# Editing a minibinder against a bacterial NifU domain

The target was a bacterial NIF system FeS cluster assembly NifU N-terminal domain-containing protein.

Target sequence: MLKEPKKTQYDAVGIVGSPACGDQMKMWLKIDKKTERVKKLKWRTFGCASAIASTSAFSEMVTENNGMTIEEALKIKPQRIMERLGGLPNRKIHCSVLADKAFRKAVSDYFRKTGQYRRVLTDGSKVIDSKLNITERDIEEAVLEGATNLNAVQKKLKVGIGSPEVIAEVEQLIRFYAEKYYG

Starting binder sequence: ETELERVKRVLLRGFRQKLENDLFFVENGEMTIDEAIESAKETFDFLVNYMRAVVEEAGNDEELFQEFVREMEKIFDELLRKLEEIERRR

Predicted starting complex, target first:
């Protein structure tokens, strides 16, 4: 797994994919709480050359000129990233999607950590914990990161702490994904 | 600027930023010097293999490919010098 920066350096982290799938993007944000400008953006990927180029371009777009606000940065579409690059050969344009998805995950992590649950971005999968806006995909990704029991998942996501009625479903999902990926 | 020259430029910028990220983590004690070197070697190999495939598909301009490799090596050497400086200060 990729090394993580010290907590005091960054406010949020977003992860897309896994090393088992061969593509992973991890993104760390430092955010100015008063202005919500993205002050720092660091990233690591096991992905292909296209992922490196597109994420580098995205990072520059977001942090140049004293940083975009979260709202501004969320408007950056993968096509706009590719336009900044001028396109890439071999038709792996999907890689700009990794940067966008990782950034959105990091933004949601920021909103959760600051108690702004209504602002947490959804991903279109089933919402499991509606108070914290945690989805089935969030649980799957926690398991892929190695959280294979309820305590570990709750430490990462806080799922079910204010909503004990969802714990049974969460445990079922943890077992399902742990068996699927770790056997 | 030809398409191959543009691809070369964007890959070199991406490599440089990737290494600058790793250097930042080393300076903050979150990544070791050995880990940064290994990460840089892995990234170097990925990008060289990608560029080789692109160059072969577009007419196999060997001179452009070798120039890309030389520029990648310069960026890698810059990282090594900065890591050596960090080691001396510790």
């Amino acid at each position: 797994m990729l090394k993580e920066p010290k907590k005091t350096q960054y406010d949020a982290v977003g992860i897309v994919g896994s090393p088992a799938c061969g593509d992973q993007m991890k993104m760390w944000l430092k955010i100015d709480k008063k202005t919500e400008r993205v002050k720092k953006l660091k990233w690591r990927t096991f992905g292909c050359a296209s992922a490196i180029a597109s994420t580098s371009a995205f990072s520059e777009m977001v942090t140049e000129n004293n940083g975009m606000t979260i709202e501004e940065a969320l408007k950056i579409k993968p096509q706009r990233i590719m336009e900044r690059l001028g396109g890439l050969p071999n038709r792996k344009i999907h890689c700009s999607v990794l940067a966008d998805k990782a950034f959105r995950k990091a933004v949601s992590d920021y909103f959760r950590k600051t108690g702004q649950y209504r602002r947490v971005l959804t991903d279109g999968s089933k919402v499991i914990d509606s108070k914290l806006n945690i989805t089935e995909r969030d649980i799957e990704e926690a398991v892929l990161e190695g959280a294979t029991n309820l305590n570990a998942v709750q430490k990462k996501l806080k799922v079910g702490i204010g909503s004990p009625e969802v714990i049974a479903e969460v445990e079922q999902l943890i077992r399902f994904y742990a068996e699927k990926y770790y056997g | 600027e030809t398409e191959l020259e543009r691809v070369k430029r964007v890959l070199l910028r991406g490599f440089r930023q990737k290494l600058e990220n790793d250097l930042f983590f080393v300076e903050n004690g979150e990544m070791t010097i050995d880990e940064a070197i290994e990460s840089a070697k892995e990234t170097f190999d990925f990008l060289v293999n990608y560029m080789r495939a692109v160059v072969e598909e577009a007419g196999n301009d060997e001179e452009l490919f070798q120039e890309f490799v030389r520029e990648m090596e310069k960026i890698f050497d810059e990282l090594l010098r900065k890591l050596e400086e960090i080691e001396r200060r510790r």

All structures and changes in binding described here were computed, and none was checked by experiment.

## Trial 1: V10→F and M31→K

With V10→F in the binder's first helix and M31→K in the following loop, the modelled interface deteriorated sharply. V10 had packed against target L85, while M31 had only grazed target R44. The variant could not be placed reliably. Phenylalanine may have been too bulky beside L85, but either edit could have been responsible.

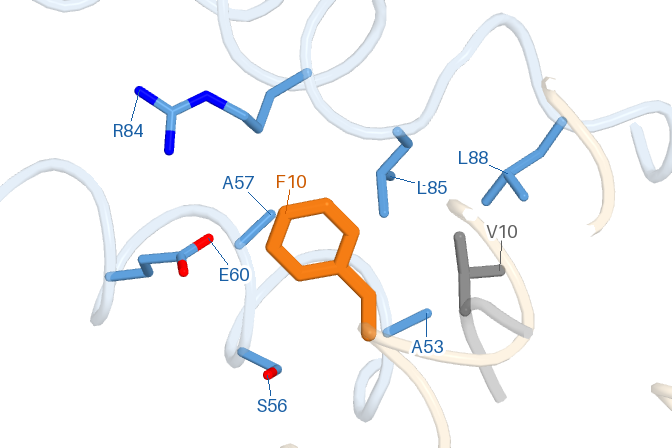
V10→F near target S56, E60, L85 and L88, with the old side chain gray, the new one orange and target residues blue. Throughout, dashed lines are the polar contacts of just the one model drawn; the description keeps to bonds found in a majority of the models.

## Trial 2: E30→W

The loop edit E30→W left the modelled interface about as good as the parent sequence's. Glutamate had touched target P5 and K6 and hydrogen-bonded to the K6 backbone. Tryptophan lay against target P5 and Q9 instead, and binder E57 gained a salt bridge to target R91. The gains and losses apparently balanced, and the edit was not kept.

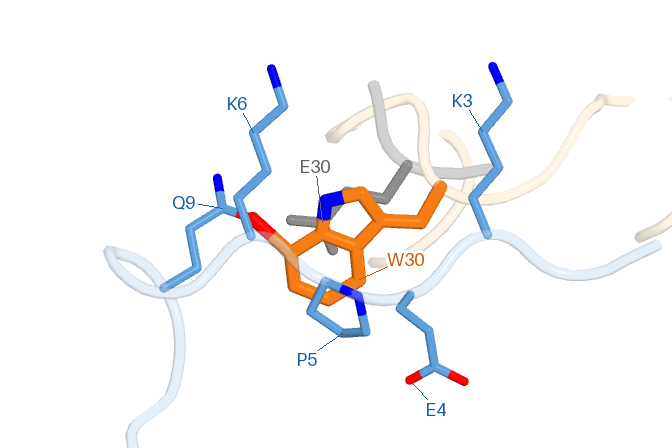
E30→W beside target P5, K6 and Q9.

## Trial 3: Q17→N

Q17→N, in the first helix, made little difference in silico and was set aside. Glutamine had hydrogen-bonded to target W43, S56 and S59. The shorter asparagine bonded to target S56 and E60, suggesting that this polar patch could accept more than one arrangement of hydrogen bonds.

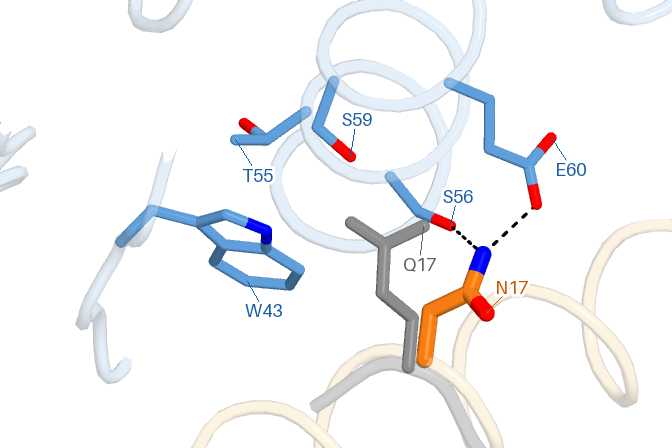
Q17→N among target W43, S56, S59 and E60.

## Trial 4: F25→M, N28→P and L47→V

Combining F25→M, N28→P and L47→V underperformed the parent sequence in silico. In the first helix, F25 had packed against target P5, W28, K42 and R44, and N28 had hydrogen-bonded to target Q9. In the second, L47 had touched target A49. No dependable binding position emerged, so the cause was unclear, though losing an aromatic ring and putting proline in a helix were both plausible costs.

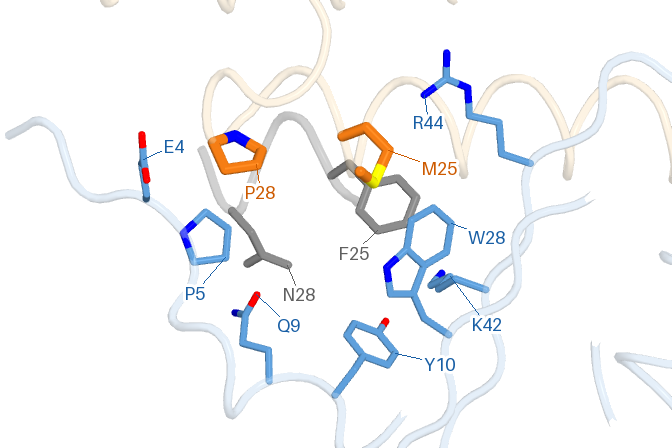
F25→M and N28→P near target P5, Q9, W28, K42 and R44.

## Trial 5: K18→F

The modelled interface improved with K18→F in the first helix. Both side chains packed against target W43, but an aromatic ring probably suited tryptophan better than a flexible, charged lysine did. Binder S39 also gained a hydrogen bond to target R44, while contacts with target P5, Q9 and Y10 were lost. This variant became the parent sequence.

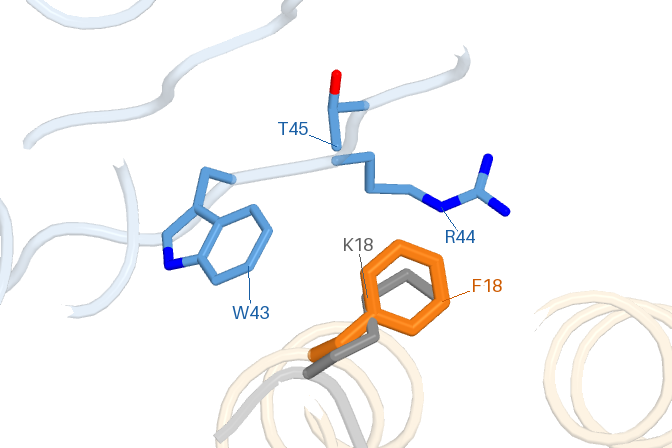
K18→F beside target W43, R44 and T45.

## Trial 6: V10→I, M31→I and F46→K

Together, V10→I, M31→I and F46→K outperformed the parent sequence by a wide margin in silico. Binder I10 kept valine's contact with target L85 and also reached L88, extending a hydrophobic contact. Binder I31 rested on target R44, as methionine had. In the binder's second helix, F46 had packed against target C48 and A49, whereas K46 hydrogen-bonded to the backbone of target F46 and G47. Exposed loop carbonyls are natural partners for lysine's amino group. No single edit could be credited, and all three were carried forward.

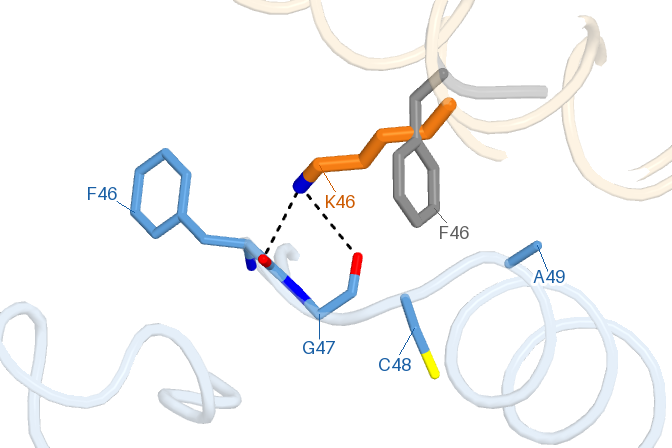
Binder F46→K beside target F46, G47, C48 and A49.

## Trial 7: Q17→R and N21→Y

A large deterioration of the modelled interface followed Q17→R and N21→Y, both in the first helix. Arginine still touched target W43 but made none of glutamine's hydrogen bonds. Tyrosine kept asparagine's bond to the W43 backbone, while its packing moved from target K42 toward R44. The binder adopted a different position, perhaps because the larger side chains did not fit the original one.

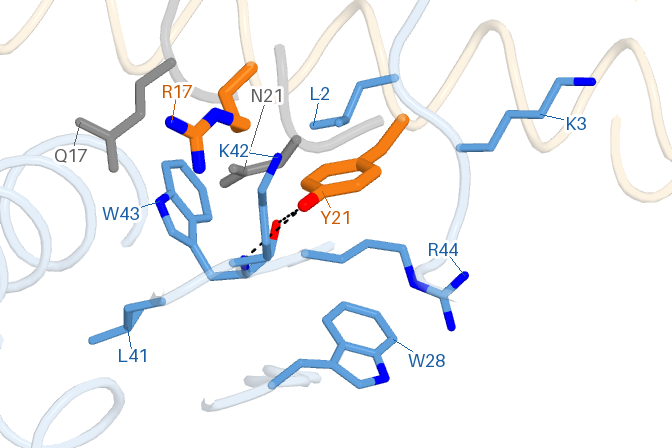
Q17→R and N21→Y near target K42, W43 and R44.

## Trial 8: G14→F, N21→W and V54→L

The variant carrying G14→F, N21→W and V54→L underperformed badly in silico. In the parent sequence, first-helix G14 had lain just off target W43, I52 and S56, N21 had sat against target K42 and W43, and second-helix V54 had packed on target P89. Every edit added bulk, so crowding was a reasonable guess, but the predicted complex was too uncertain to show where.

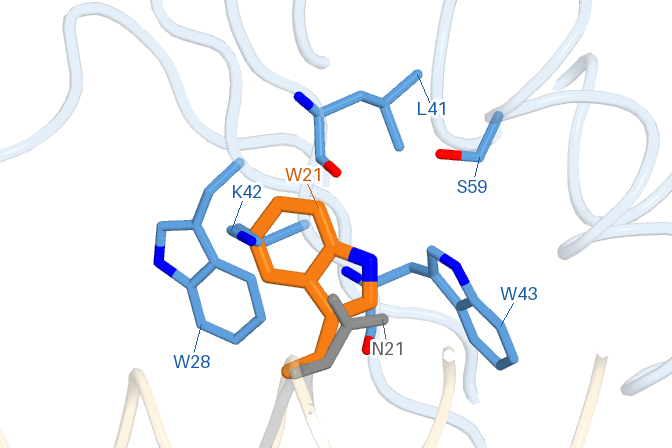
N21→W, laid onto the parent sequence's pose, near target W28, K42 and W43.

## Trial 9: F25→M

On its own, F25→M made the modelled interface deteriorate. The phenylalanine ring had packed against target W28, K42, W43 and R44, whereas methionine merely brushed target K3. The binder shifted, and its Y50 lost a hydrogen bond to the backbone of target P89. The broad, rigid ring therefore seemed to help hold the binder in place.

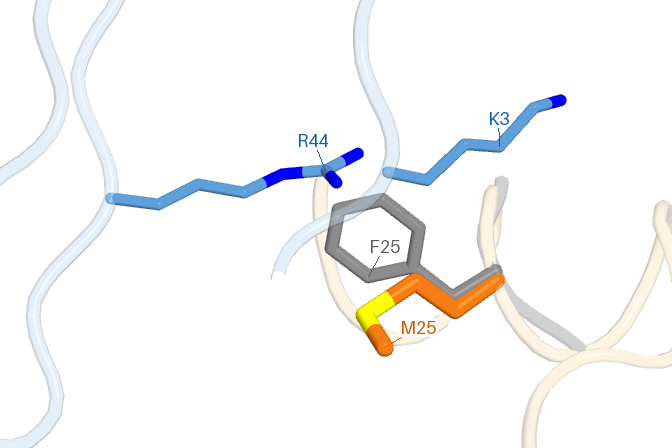
F25→M near target K3 and R44, with the old binder laid onto the new pose.

## Trial 10: N28→W and K46→Y

The pair N28→W and K46→Y underperformed the parent sequence in silico. At the end of the first helix, tryptophan packed against target Q9 and Y10, where asparagine had made only glancing contact. Tyrosine touched target C48 but gave up lysine's bonds to the target F46 and G47 backbone. The added packing may not have repaid that loss.

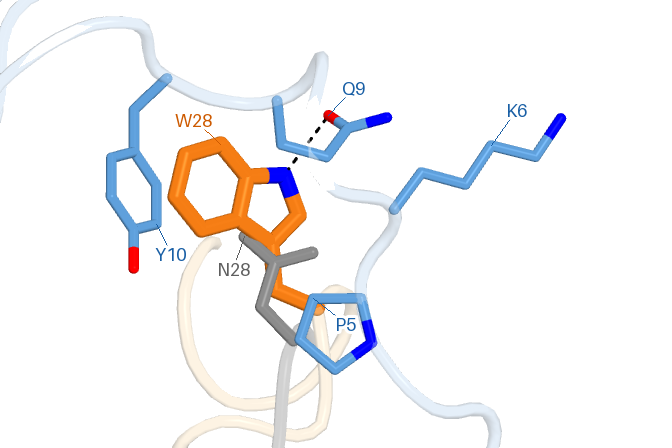
N28→W beside target P5, K6, Q9 and Y10.

## Trial 11: Q17→L, G29→P and Y50→W

The modelled interface deteriorated greatly under Q17→L, G29→P and Y50→W. Leucine could not form glutamine's hydrogen bonds and hardly reached target W43. The loop proline lost glycine's faint contact with target P5. In the second helix, tryptophan packed on target S50, abandoning tyrosine's contact with target A49 and its bond to the P89 backbone. The binder shifted, and its R6 traded backbone bonds at target L85 and G86 for one at R84. The lost polar contacts probably contributed, though the edits were not separated.

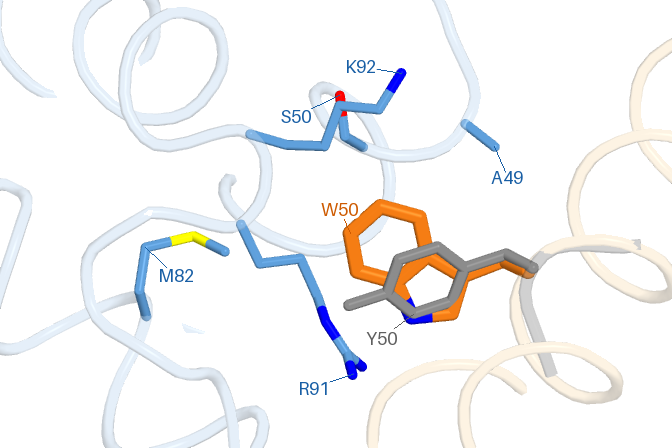
Y50→W near target A49, S50 and R91, with the old binder laid onto the new pose.

## Trial 12: I10→L and F25→L

Two leucine edits in the first helix, I10→L and F25→L, underperformed in silico. Binder L10 retained the contacts with target L85 and L88. Binder L25 kept target W28 and R44 but lost K42 and W43. Although hydrogen bonds appeared elsewhere, the missing ring was the likelier explanation, in line with the F25→M result.

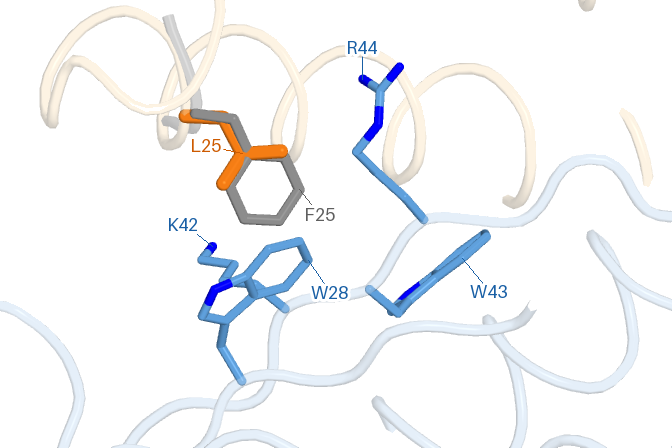
F25→L among target W28, K42, W43 and R44.

## Trial 13: E27→Q

The modelled interface was essentially unchanged by E27→Q, late in the first helix. Neither side chain made lasting contact with the target, so the charge there appeared to matter little. The parent sequence was retained.

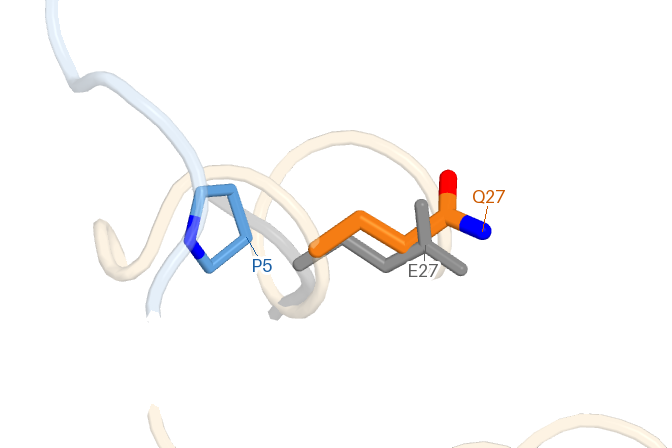
E27→Q with target P5.

## Trial 14: F18→M and K46→Y

With F18→M and K46→Y, the binder underperformed the parent sequence in silico. Methionine touched target T45 and I52 in addition to W43, but offered no aromatic face. Tyrosine packed on target C48 and A49 and again lacked lysine's backbone bonds. Both variants containing Y46 had now fallen short, which cast suspicion on that edit without isolating it.

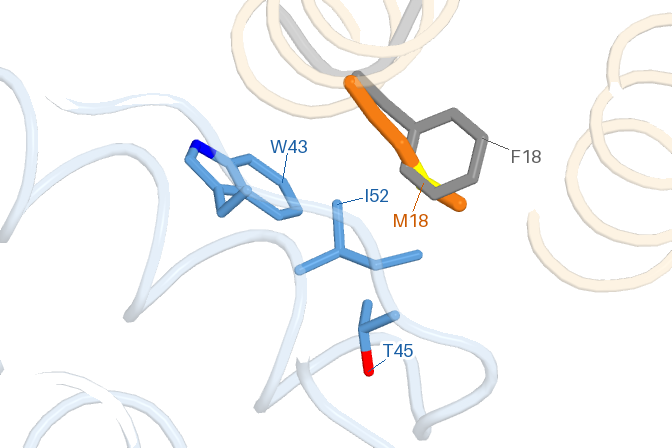
F18→M beside target W43, T45 and I52.

## Trial 15: G14→A and N21→S

G14→A and N21→S, both in the first helix, improved the modelled interface. Alanine, which favors helices more than glycine does, packed against target I52. Serine preserved asparagine's contacts with target K42 and W43, including the backbone hydrogen bond. Binder F24 and F25 gained contacts with target W28 and K26 respectively, and binder Q17 switched a bond from target S59 to E60. Small side chains may have let the helix settle more snugly, consistent with the poor showing of aromatics at these positions. Both edits entered the parent sequence.

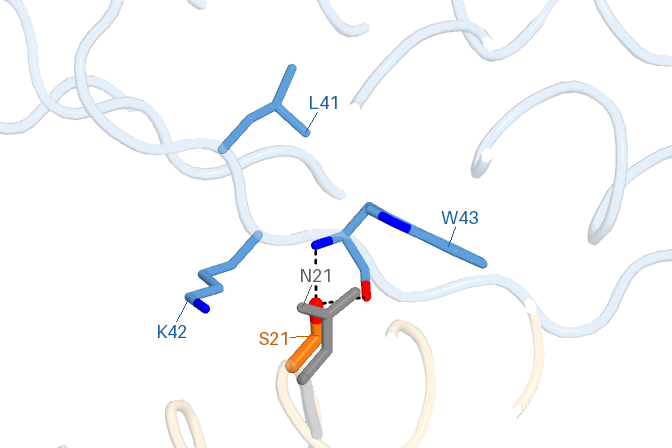
N21→S beside target L41, K42 and W43.

## Trial 16: Q17→D and E20→D

The first-helix edits Q17→D and E20→D performed on a par with the parent sequence in silico and were not adopted. Binder D17 kept the hydrogen bonds to target W43 and S56, losing the one to E60. Binder D20 just grazed target K42, where glutamate had made no stable contact. As with asparagine, a shorter polar residue seemed adequate at position 17.

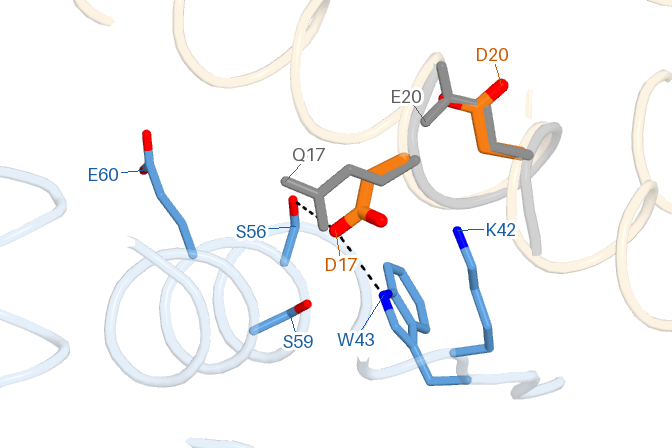
Q17→D and E20→D near target K42, W43, S56 and E60.

## Trial 17: E3→L, E20→D and N28→E

Introducing E3→L, E20→D and N28→E along the first helix made the modelled interface deteriorate severely. Leucine packed on target G87, where glutamate had only skimmed target P89. Position 20 stayed clear of the target, and binder E28 gained a hydrogen bond to target Q9. However, binder R6 lost its backbone bonds to target L85 and G87, and binder V7 left target P89. Disturbing the hold on this loop may have outweighed the new contacts.

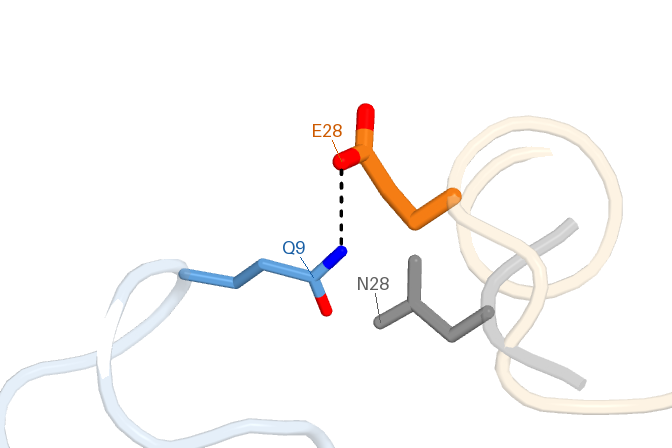
N28→E beside target Q9.

## The resulting design

The best design came from trial 15 and carried V10→I, G14→A, K18→F, N21→S, M31→I and F46→K. It far outperformed the starting binder in silico, and its interface was predicted with confidence.

Final binder sequence: ETELERVKRILLRAFRQFLESDLFFVENGEITIDEAIESAKETFDKLVNYMRAVVEEAGNDEELFQEFVREMEKIFDELLRKLEEIERRR

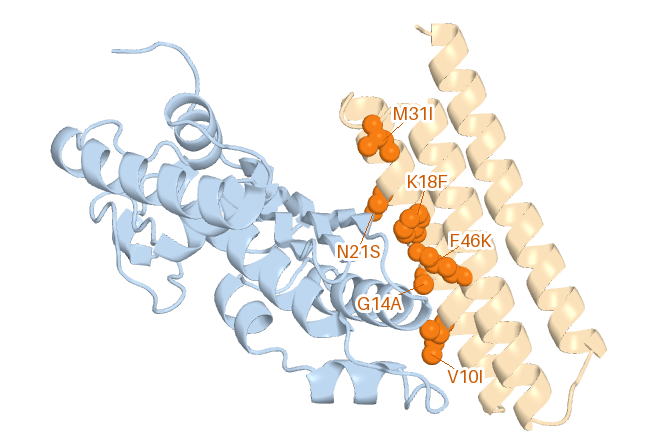
The whole final complex, with the target pale blue, the binder pale orange and side chains that differ from the start as orange spheres.

## What the predictions favored for this target

The predictions favored aromatic rings at binder positions 18 and 25, the first against target W43 and the second across target K26, W28 and K42 to R44. These preferences had the most direct support, coming from single edits.

Along the same helix, the favored pattern was isoleucine at 10 against target L85 and L88, small residues at 14 and 21, and a polar side chain at 17 able to bond with target S56. Glutamine, asparagine and aspartate all served at 17.

The best model also held the target's loops by their backbone, with binder R6 at target L85 to G87, binder K46 at target F46 and G47, and binder Y50 at target P89. Salt bridges from binder R13, D22, E30 and E57 to target E60, R44, K26 and R91 respectively accompanied these, though their value was not isolated.

The predictions argued against replacing binder F25 with methionine or leucine. Less directly, since these edits came in combinations, they disfavored aromatics at 10, 14, 21 and 46, arginine or leucine at 17, and gaining peripheral contacts at the expense of backbone hydrogen bonds.